A binder for this site on a lamiid sesquiterpene synthase has to satisfy several kinds of chemistry at once. Greasy side chains on the target's helices lie beside acidic residues and a loop with exposed backbone groups. Covering the greasy patches means taking water away from their polar neighbours, which then need new partners.

The target sequence: MLDRLLILEVASIESEWLRVTLHKWLDDEYCPEDTNIEISKVAANSYYKSLVEGETDIGDILLKMASELESISYQDSFHGAFSSANAAVNLIIQRIGQL

The starting design, a 63-residue minibinder with two helices: DDEEEESIEEKIRKFRERRERAYQNLKYIMKQQGSKNVEEKLKKLEELVEKEDKEVKARAKAQ

The two are predicted to dock like this:
Amino acid sequence: MLDRLLILEVASIESEWLRVTLHKWLDDEYCPEDTNIEISKVAANSYYKSLVEGETDIGDILLKMASELESISYQDSFHGAFSSANAAVNLIIQRIGQL
Amino acid sequence: DDEEEESIEEKIRKFRERRERAYQNLKYIMKQQGSKNVEEKLKKLEELVEKEDKEVKARAKAQ
């Protein structure tokens, strides 16, 4: 299906955008730390899967992303899984368009 | 115990304030999407906020 190939290409582009953008955002707005690399990778992968599945509900995207981010160790951070997912989804909304 | 210029409690408060502003935007958009089960999803999200707050406080005490 040609639509499937387009979906996969878009999902790849958008997830890579999120990985780069969220990593920079976390370093700039919270604190530079190596954990932000892993956070951005997990968040981007979660978003990729949501796009491939055709998920459009931002609440479901946020809940799934936060759940997946729970596996990361935040030992030296004053943020965590929810705040990371919250930031990621806000960046996604800003990218998608004006609301 | 040297006092830091910005206390850990102040850093946590600023973090929570920033998180709350971003979260209010997401709640608004969830309602505008006409999402099913918004109240149930909001309950789950509030539980995650509370869990994160507890974990952050525990990490701050461990320092």
């Amino acid at each position: 299906m040609l639509d499937r190939l387009l979906i996969l290409e878009v999902a790849s582009i958008e997830s890579e955008w999120l990985r780069v953008t969220l990593h920079k955002w976390l370093d700039d707005e919270y604190c530079p730390e190596d954990t932000n690399i892993e956070i951005s990778k997990v968040a981007a992968n979660s978003y990729y899967k949501s796009l491939v599945e055709g998920e459009t509900d931002i609440g479901d995207i946020l809940l799934k992303m936060a759940s997946e981010l729970e596996s990361i160790s935040y030992q030296d951070s004053f943020h965590g899984a929810f705040s990371s997912a919250n930031a990621a989804v806000n960046l996604i909304i800003q990218r998608i368009g004006q609301l | 115990d040297d006092e830091e210029e910005e206390s850990i409690e102040e850093k946590i408060r600023k973090f929570r304030e920033r998180r709350e502003r971003a979260y209010q935007n997401l709640k608004y958009i969830m309602k505008q999407q006409g999402s099913k089960n918004v109240e149930e999803k909001l309950k789950k999200l509030e539980e995650l906020v509370e869990k994160e707050d507890k974990e952050v406080k525990a990490r701050a005490k461990a320092q």

Nobody measured binding here: every structure and effect below came from a predictive model. Each mutant was compared with the parent sequence, meaning the best design up to that point, and all substitutions were in the binder.

## Mutant 1: positions 19 and 52

p.Arg19Lys + p.Glu52Phe scored far below the parent sequence, and its placement on the target was uncertain. Arg19, in the binder's first helix, had rested against target Phe82 and Ser83. Glu52, in the second, had hydrogen-bonded to the target backbone from Gly80 to Ser83, where a loop becomes a helix. Such a spot suits a carboxylate, and phenylalanine cannot supply those bonds, though the two substitutions were not separated.

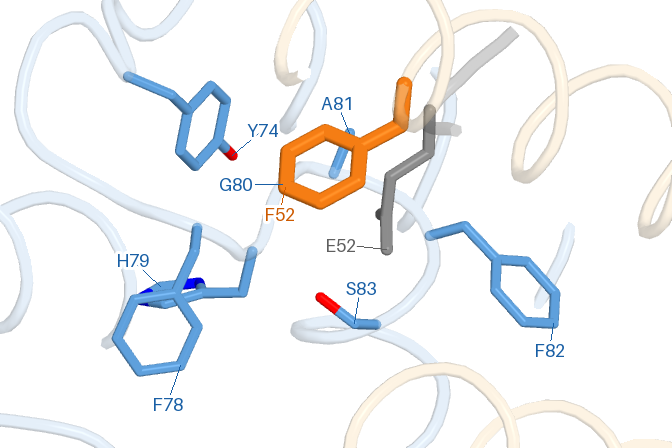
p.Glu52Phe laid onto the parent's pose near target Gly80 to Ser83, with the old side chain gray, the new one orange and target residues blue. Only one of the repeated predictions is pictured each time, with dashes for its possible hydrogen bonds; the discussion ignores those that don't recur across predictions.

## Mutant 2: positions 18, 26, 41 and 48

p.Arg18Lys + p.Leu26Gln + p.Lys41His + p.Leu48Trp fell far below the parent, with no reliable docking. Binder Lys41 had formed salt bridges with target Asp57 and Asp60, which a shorter, mostly neutral histidine would struggle to keep. Glutamine also brought polarity to where binder Leu26 had met target Val89 and Ile93. Either could have contributed.

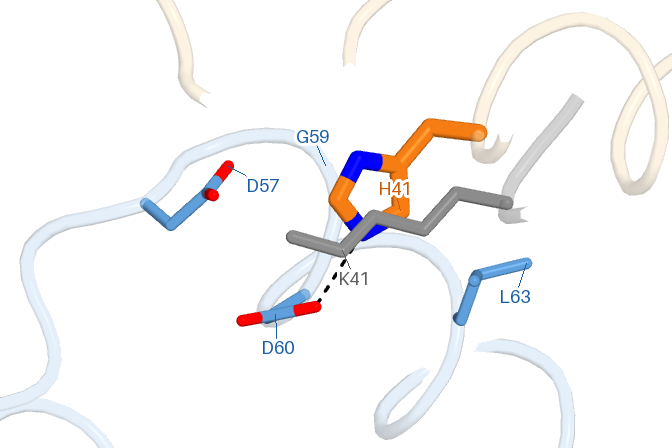
p.Lys41His beside target Asp57, Asp60 and Leu63.

## Mutant 3: positions 23 and 36

p.Tyr23Arg + p.Lys36Arg was expected to hurt. Binder Tyr23 had lain against target Phe82, which arginine only grazed, while loop position 36 lost its faint contact with target Asp57. Binder Leu26 also shifted from target Asn86 and Val89 toward Ile58. Poorer coverage of Phe82 is a plausible cause.

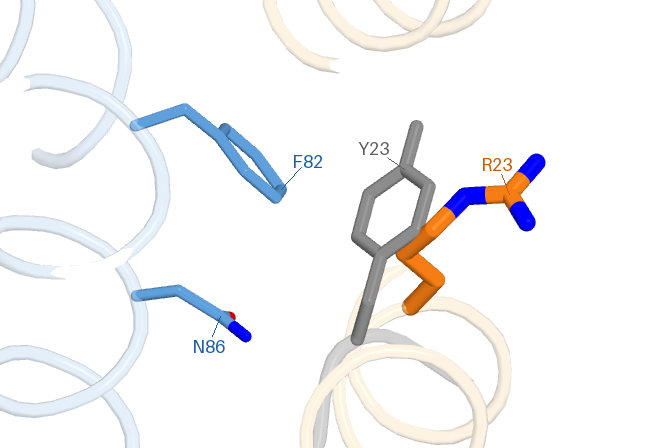
p.Tyr23Arg near target Phe82 and Asn86.

## Mutant 4: position 33

p.Gln33Asn scored below the parent. At the end of the binder's first helix, Gln33 had hydrogen-bonded to the backbone of target Thr56 and Ile58. Asparagine has the same amide on a shorter stalk and apparently could not reach, making no lasting contact. Binder Met30 lost touch with Ile58 as well.

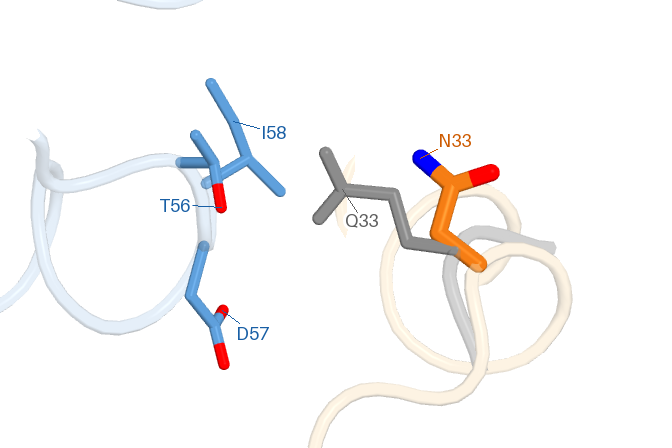
p.Gln33Asn beside target Thr56, Asp57 and Ile58.

## Mutant 5: positions 15, 41, 52 and 56

p.Phe15Glu + p.Lys41Met + p.Glu52Lys + p.Val56Ile was expected to hurt badly, and the model could not settle on a complex. Binder Phe15 had touched target Tyr30 and Phe78, aromatic partners ill suited to glutamate. Position 41 lost the charge behind its salt bridges, and position 52 swapped a hydrogen-bond acceptor for a donor, leaving several suspects.

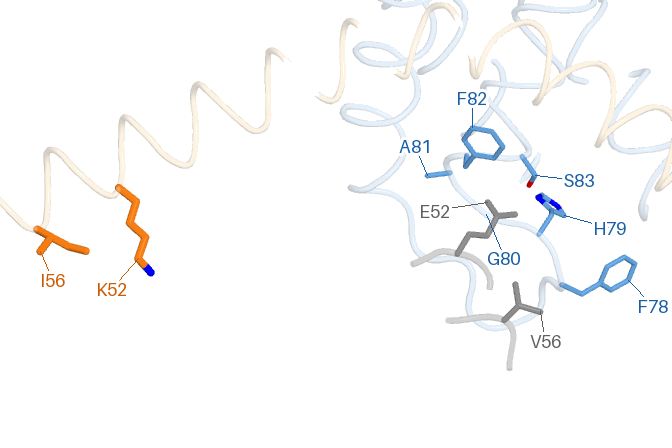
p.Glu52Lys + p.Val56Ile laid onto the parent's pose near target Phe78 to Ser83.

## Mutant 6: positions 25, 45, 52 and 59

p.Asn25Leu + p.Leu45Trp + p.Glu52Leu + p.Arg59Leu landed far below the parent, without a dependable binding mode. Leucine side chains cannot replace the bonds that binder Glu52 and Arg59 had made to the target backbone. Tryptophan may also have crowded the space that binder Leu45 had filled among target Leu62, Leu63 and Phe82.

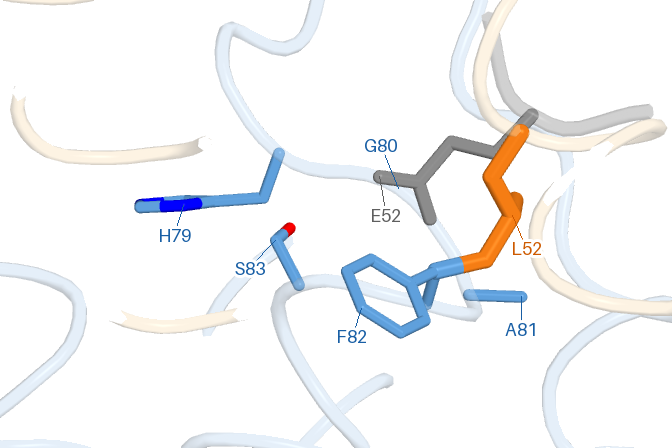
p.Glu52Leu beside target His79 to Ser83.

## Mutant 7: positions 30, 33, 52 and 59

p.Met30Tyr + p.Gln33Arg + p.Glu52Thr + p.Arg59Ala scored far lower, and its orientation was unresolved. Binder Met30 and Gln33 had both sat against target Ile58, and both grew bulkier. Threonine at 52 was probably too short for glutamate's bonds, and alanine at 59 had no polar group to offer the target loop.

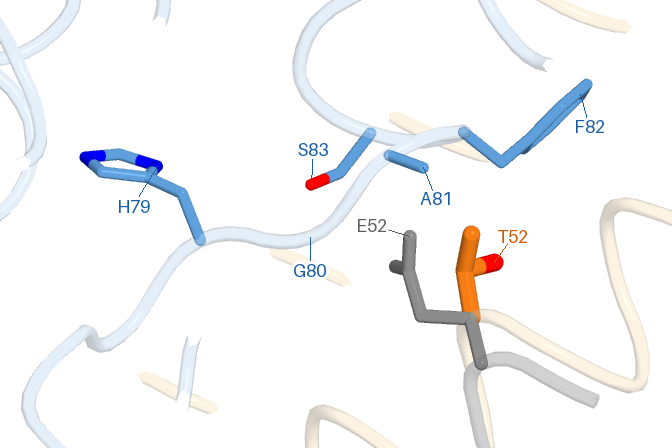
p.Glu52Thr beside target His79 to Ser83.

## Mutant 8: position 59

p.Arg59Glu was expected to hurt. Near the end of the binder's second helix, Arg59 had hydrogen-bonded to the backbone of target Tyr74, Ser77 and His79. Glutamate still touched target Gln75 but lost those bonds and put a negative charge near target Asp76. The loop's carbonyls and acid seem to prefer a positively charged donor.

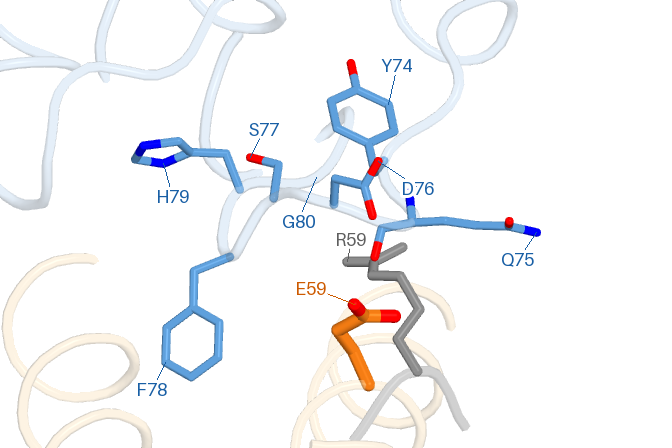
p.Arg59Glu beside the target loop from Tyr74 to Gly80.

## Mutant 9: positions 23, 29, 52 and 56

p.Tyr23Met + p.Ile29Met + p.Glu52Asn + p.Val56Tyr came in far below the parent and could not be placed with confidence. Asparagine shortened and neutralised binder position 52. Tyrosine added bulk where binder Val56 had nestled against target Phe78 and His79. Both are possible causes, and the methionines' share is unknown.

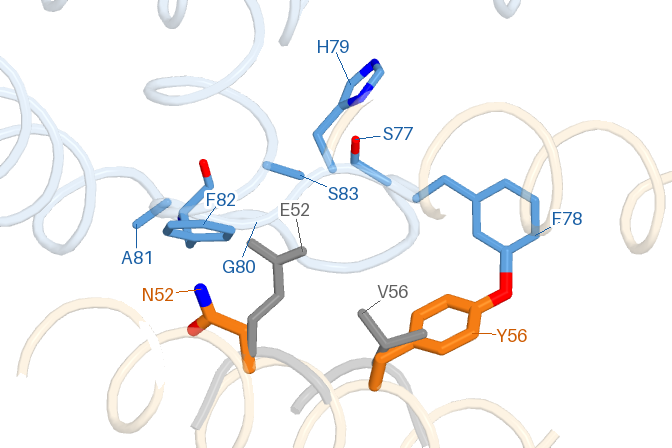
p.Glu52Asn + p.Val56Tyr near target Ser77 to Ser83.

## Mutant 10: positions 15 and 41

p.Phe15Leu + p.Lys41Phe was expected to hurt severely, leaving no trustworthy arrangement of the chains. Leucine offered less surface to target Tyr30 and Phe78, and phenylalanine could not pair with target Asp57 and Asp60. Binder Glu52 was untouched, so it was evidently not enough to hold the modelled interface alone.

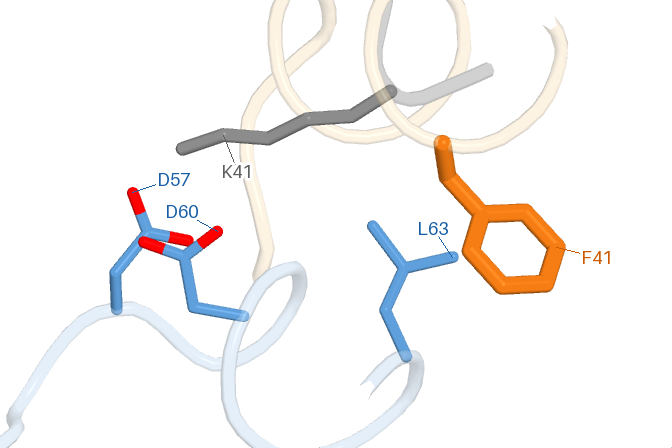
p.Lys41Phe laid onto the parent's pose near target Asp57, Asp60 and Leu63.

## Mutant 11: positions 15, 35, 41 and 59

p.Phe15Leu + p.Ser35Ala + p.Lys41Ile + p.Arg59Tyr also scored far below the parent, with its docking in doubt. Binder Ser35 and Lys41 had both engaged target Asp57, and neither replacement had a polar side chain. The binder also gave up the Phe15 ring and the Arg59 charge, so the damage may have been widespread.

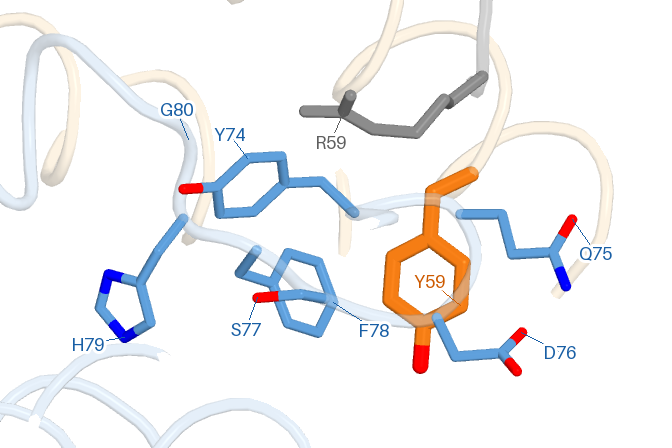
p.Arg59Tyr beside the target loop from Tyr74 to Gly80.

## Mutant 12: positions 19 and 52

p.Arg19His + p.Glu52Gln dropped far below the parent, and no convincing complex emerged. Glutamine keeps glutamate's length but trades its charge for an amide. Both original binder residues had touched target Phe82 and Ser83, so changing them together may have disturbed that patch from both sides.

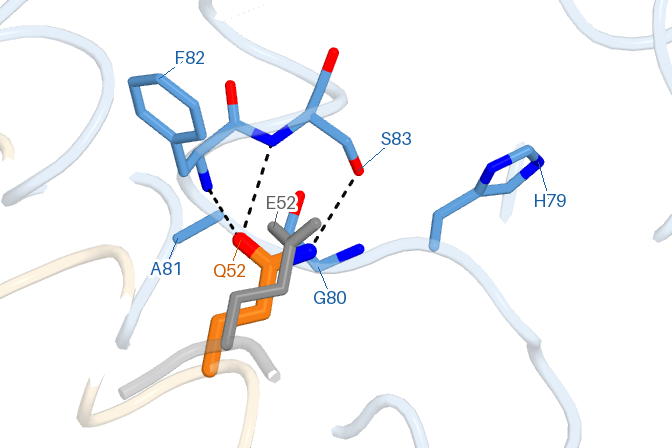
p.Glu52Gln beside target His79 to Ser83.

## Mutant 13: positions 19 and 22

p.Arg19Gln + p.Ala22Ile scored above the parent and became the new parent sequence. Binder Gln19 gave up arginine's contact with target Phe82 but added hydrogen bonds to target Asn86 and the Ser83 backbone. Binder Ala22 had only brushed target Asn86 and Asn90, whereas isoleucine sat against both and reached Trp25. Better polar pairing and a filled gap could each explain the gain.

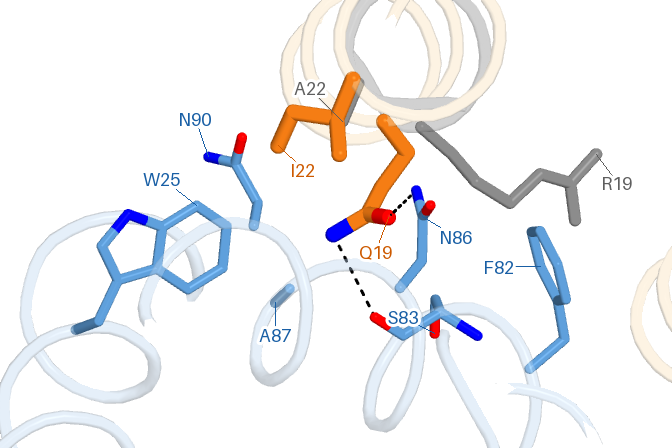
p.Arg19Gln + p.Ala22Ile near target Trp25, Ser83, Asn86 and Asn90.

## Mutant 14: positions 8, 48, 49 and 52

p.Ile8Leu + p.Leu48Ala + p.Val49Ala + p.Glu52Gln scored below the new parent. Binder Leu8 found target Tyr30, but binder Phe15 lost it. Ala48 scarcely reached target Phe82, although Ala49 still touched it. Gln52 kept the backbone bonds to target Ala81 through Ser83 and lost the one to Gly80. An amide could therefore do much of glutamate's job, and thinner packing around Phe82 may share the blame.

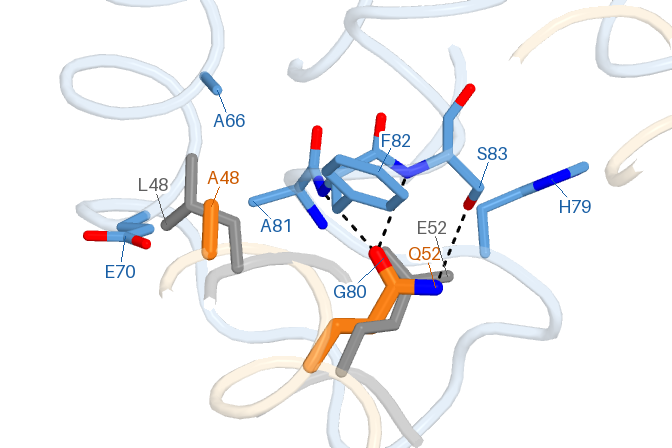
p.Glu52Gln + p.Leu48Ala near target Glu70 and Gly80 to Ser83.

## Mutant 15: positions 23 and 49

p.Tyr23Leu + p.Val49Phe scored level with the parent and was not kept. Both binder positions touched target Phe82 before and after, so one ring was in effect traded for another. Elsewhere, binder Lys51 lost its salt bridge to target Glu70, while binder Arg59 bonded to the backbone of target Tyr74. Gains and losses may have cancelled.

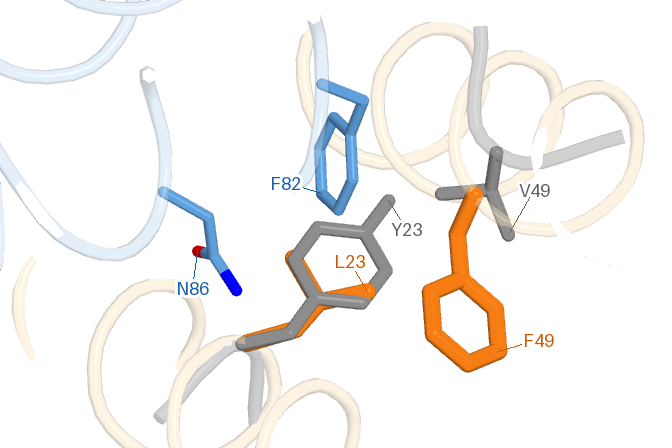
p.Tyr23Leu + p.Val49Phe near target Phe82 and Asn86.

## Mutant 16: positions 19, 41, 49 and 52

p.Gln19Glu + p.Lys41Met + p.Val49Pro + p.Glu52Gln was expected to hurt greatly, and its position on the target was unclear. Proline probably strained the binder's second helix just where it met target Phe82. Methionine could not keep the salt bridges of binder Lys41, and position 19 lost its side-chain hydrogen-bond donor.

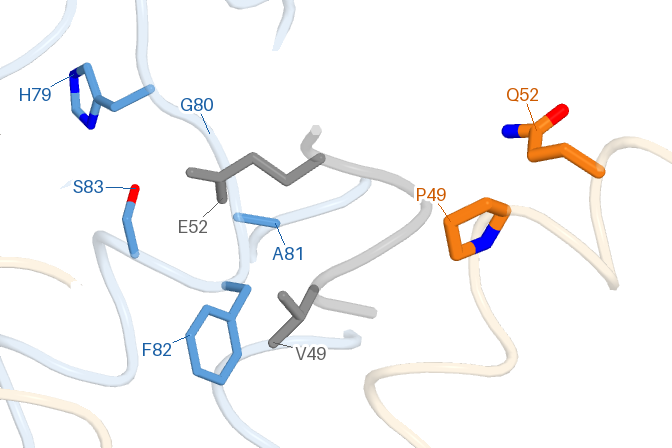
p.Glu52Gln + p.Val49Pro laid onto the parent's pose near target His79 to Ser83.

## Mutant 17: positions 12, 26, 42 and 60

p.Ile12Leu + p.Leu26Ile + p.Leu42Ile + p.Ala60Lys was expected to help, and all four substitutions were carried forward. Binder Leu12 kept target Phe78 and added Tyr30, while Lys60 reached Phe78, which alanine had not. Binder Ile26 held target Asn86 and Val89 but lost Ile93, and position 42 stayed out of the interface. Fuller coverage around Phe78 is a reasonable explanation, though no substitution was tested alone.

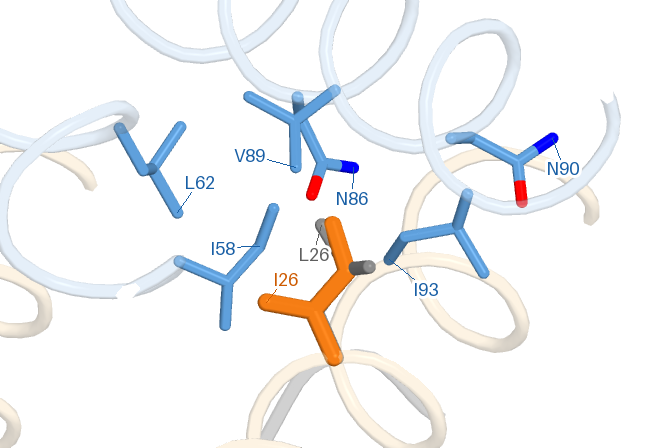
p.Leu26Ile near target Asn86, Val89 and Ile93.

## Mutant 18: positions 33 and 51

p.Gln33Lys + p.Lys51Arg left the score essentially unchanged, so the parent stayed. Binder Arg51 preserved the salt bridge to target Glu70. Lys33 lost glutamine's bonds to target Thr56 and Ile58, as Asn33 had, yet without a net penalty. New contacts from binder Ile26 to target Leu62 and binder Ile29 to target Ile58 may have compensated.

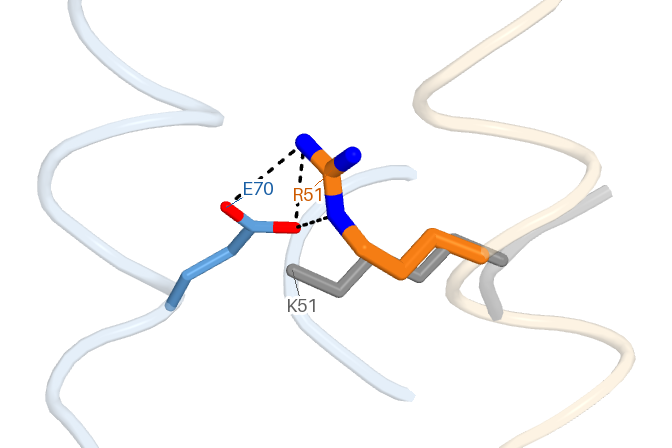
p.Lys51Arg beside target Glu70.

## Mutant 19: position 49

p.Val49Phe scored above the parent and was kept. Both valine and phenylalanine touched target Phe82, but the ring presumably covered it better. Other contacts shifted too: binder Lys11 and Phe15 gained target Phe78, and binder Gln19 bonded to target Tyr30, while binder Leu12 lost Tyr30. Unlike mutant 15, this design retained Tyr23, although the different parent prevents a clean comparison.

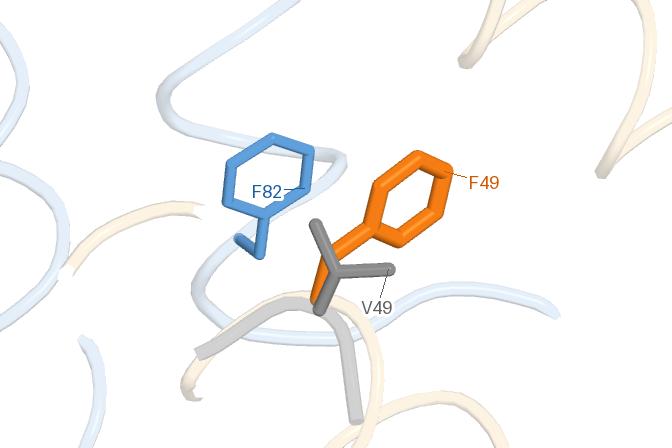
p.Val49Phe beside target Phe82.

## The resulting design

Mutant 19 was the best design overall, scoring far above the start with a confidently predicted interface. It carried p.Ile12Leu + p.Arg19Gln + p.Ala22Ile + p.Leu26Ile + p.Leu42Ile + p.Val49Phe + p.Ala60Lys.

Its sequence: DDEEEESIEEKLRKFRERQERIYQNIKYIMKQQGSKNVEEKIKKLEELFEKEDKEVKARKKAQ

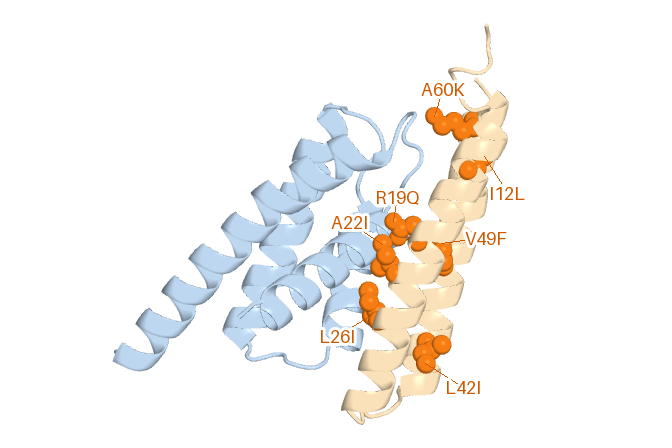
The whole final complex, with the target pale blue, the binder pale orange and side chains that differ from the start as orange spheres.

## What this target wants

The predictions favor generous hydrophobic cover for the target's aromatic residues. Binder Tyr23, Leu45, Leu48 and Phe49 surrounded target Phe82, while binder Leu12, Phe15, Val56 and Lys60 met target Phe78. Binder Ile22 filled the space by target Trp25, Asn86 and Asn90. Of these choices, only Phe49 was tested alone.

They also favor polar side chains with the right reach and charge: binder Glu52 for the target backbone at Gly80 to Ser83, Arg59 for the preceding loop, Lys41 for target Asp57 and Asp60, and Gln19 for target Asn86. Every mutant that replaced Glu52 or Lys41 scored lower, though always with other substitutions present. Glutamine was preferred to asparagine at binder position 33, and either lysine or arginine at 51 paired with target Glu70.

The clearest things to avoid, in these predictions, are an acid at binder position 59 and a shortened amide at 33. More tentatively, they argue against nonpolar residues at 41 or 52, proline in the second helix, and stripping hydrophobic cover from target Phe82.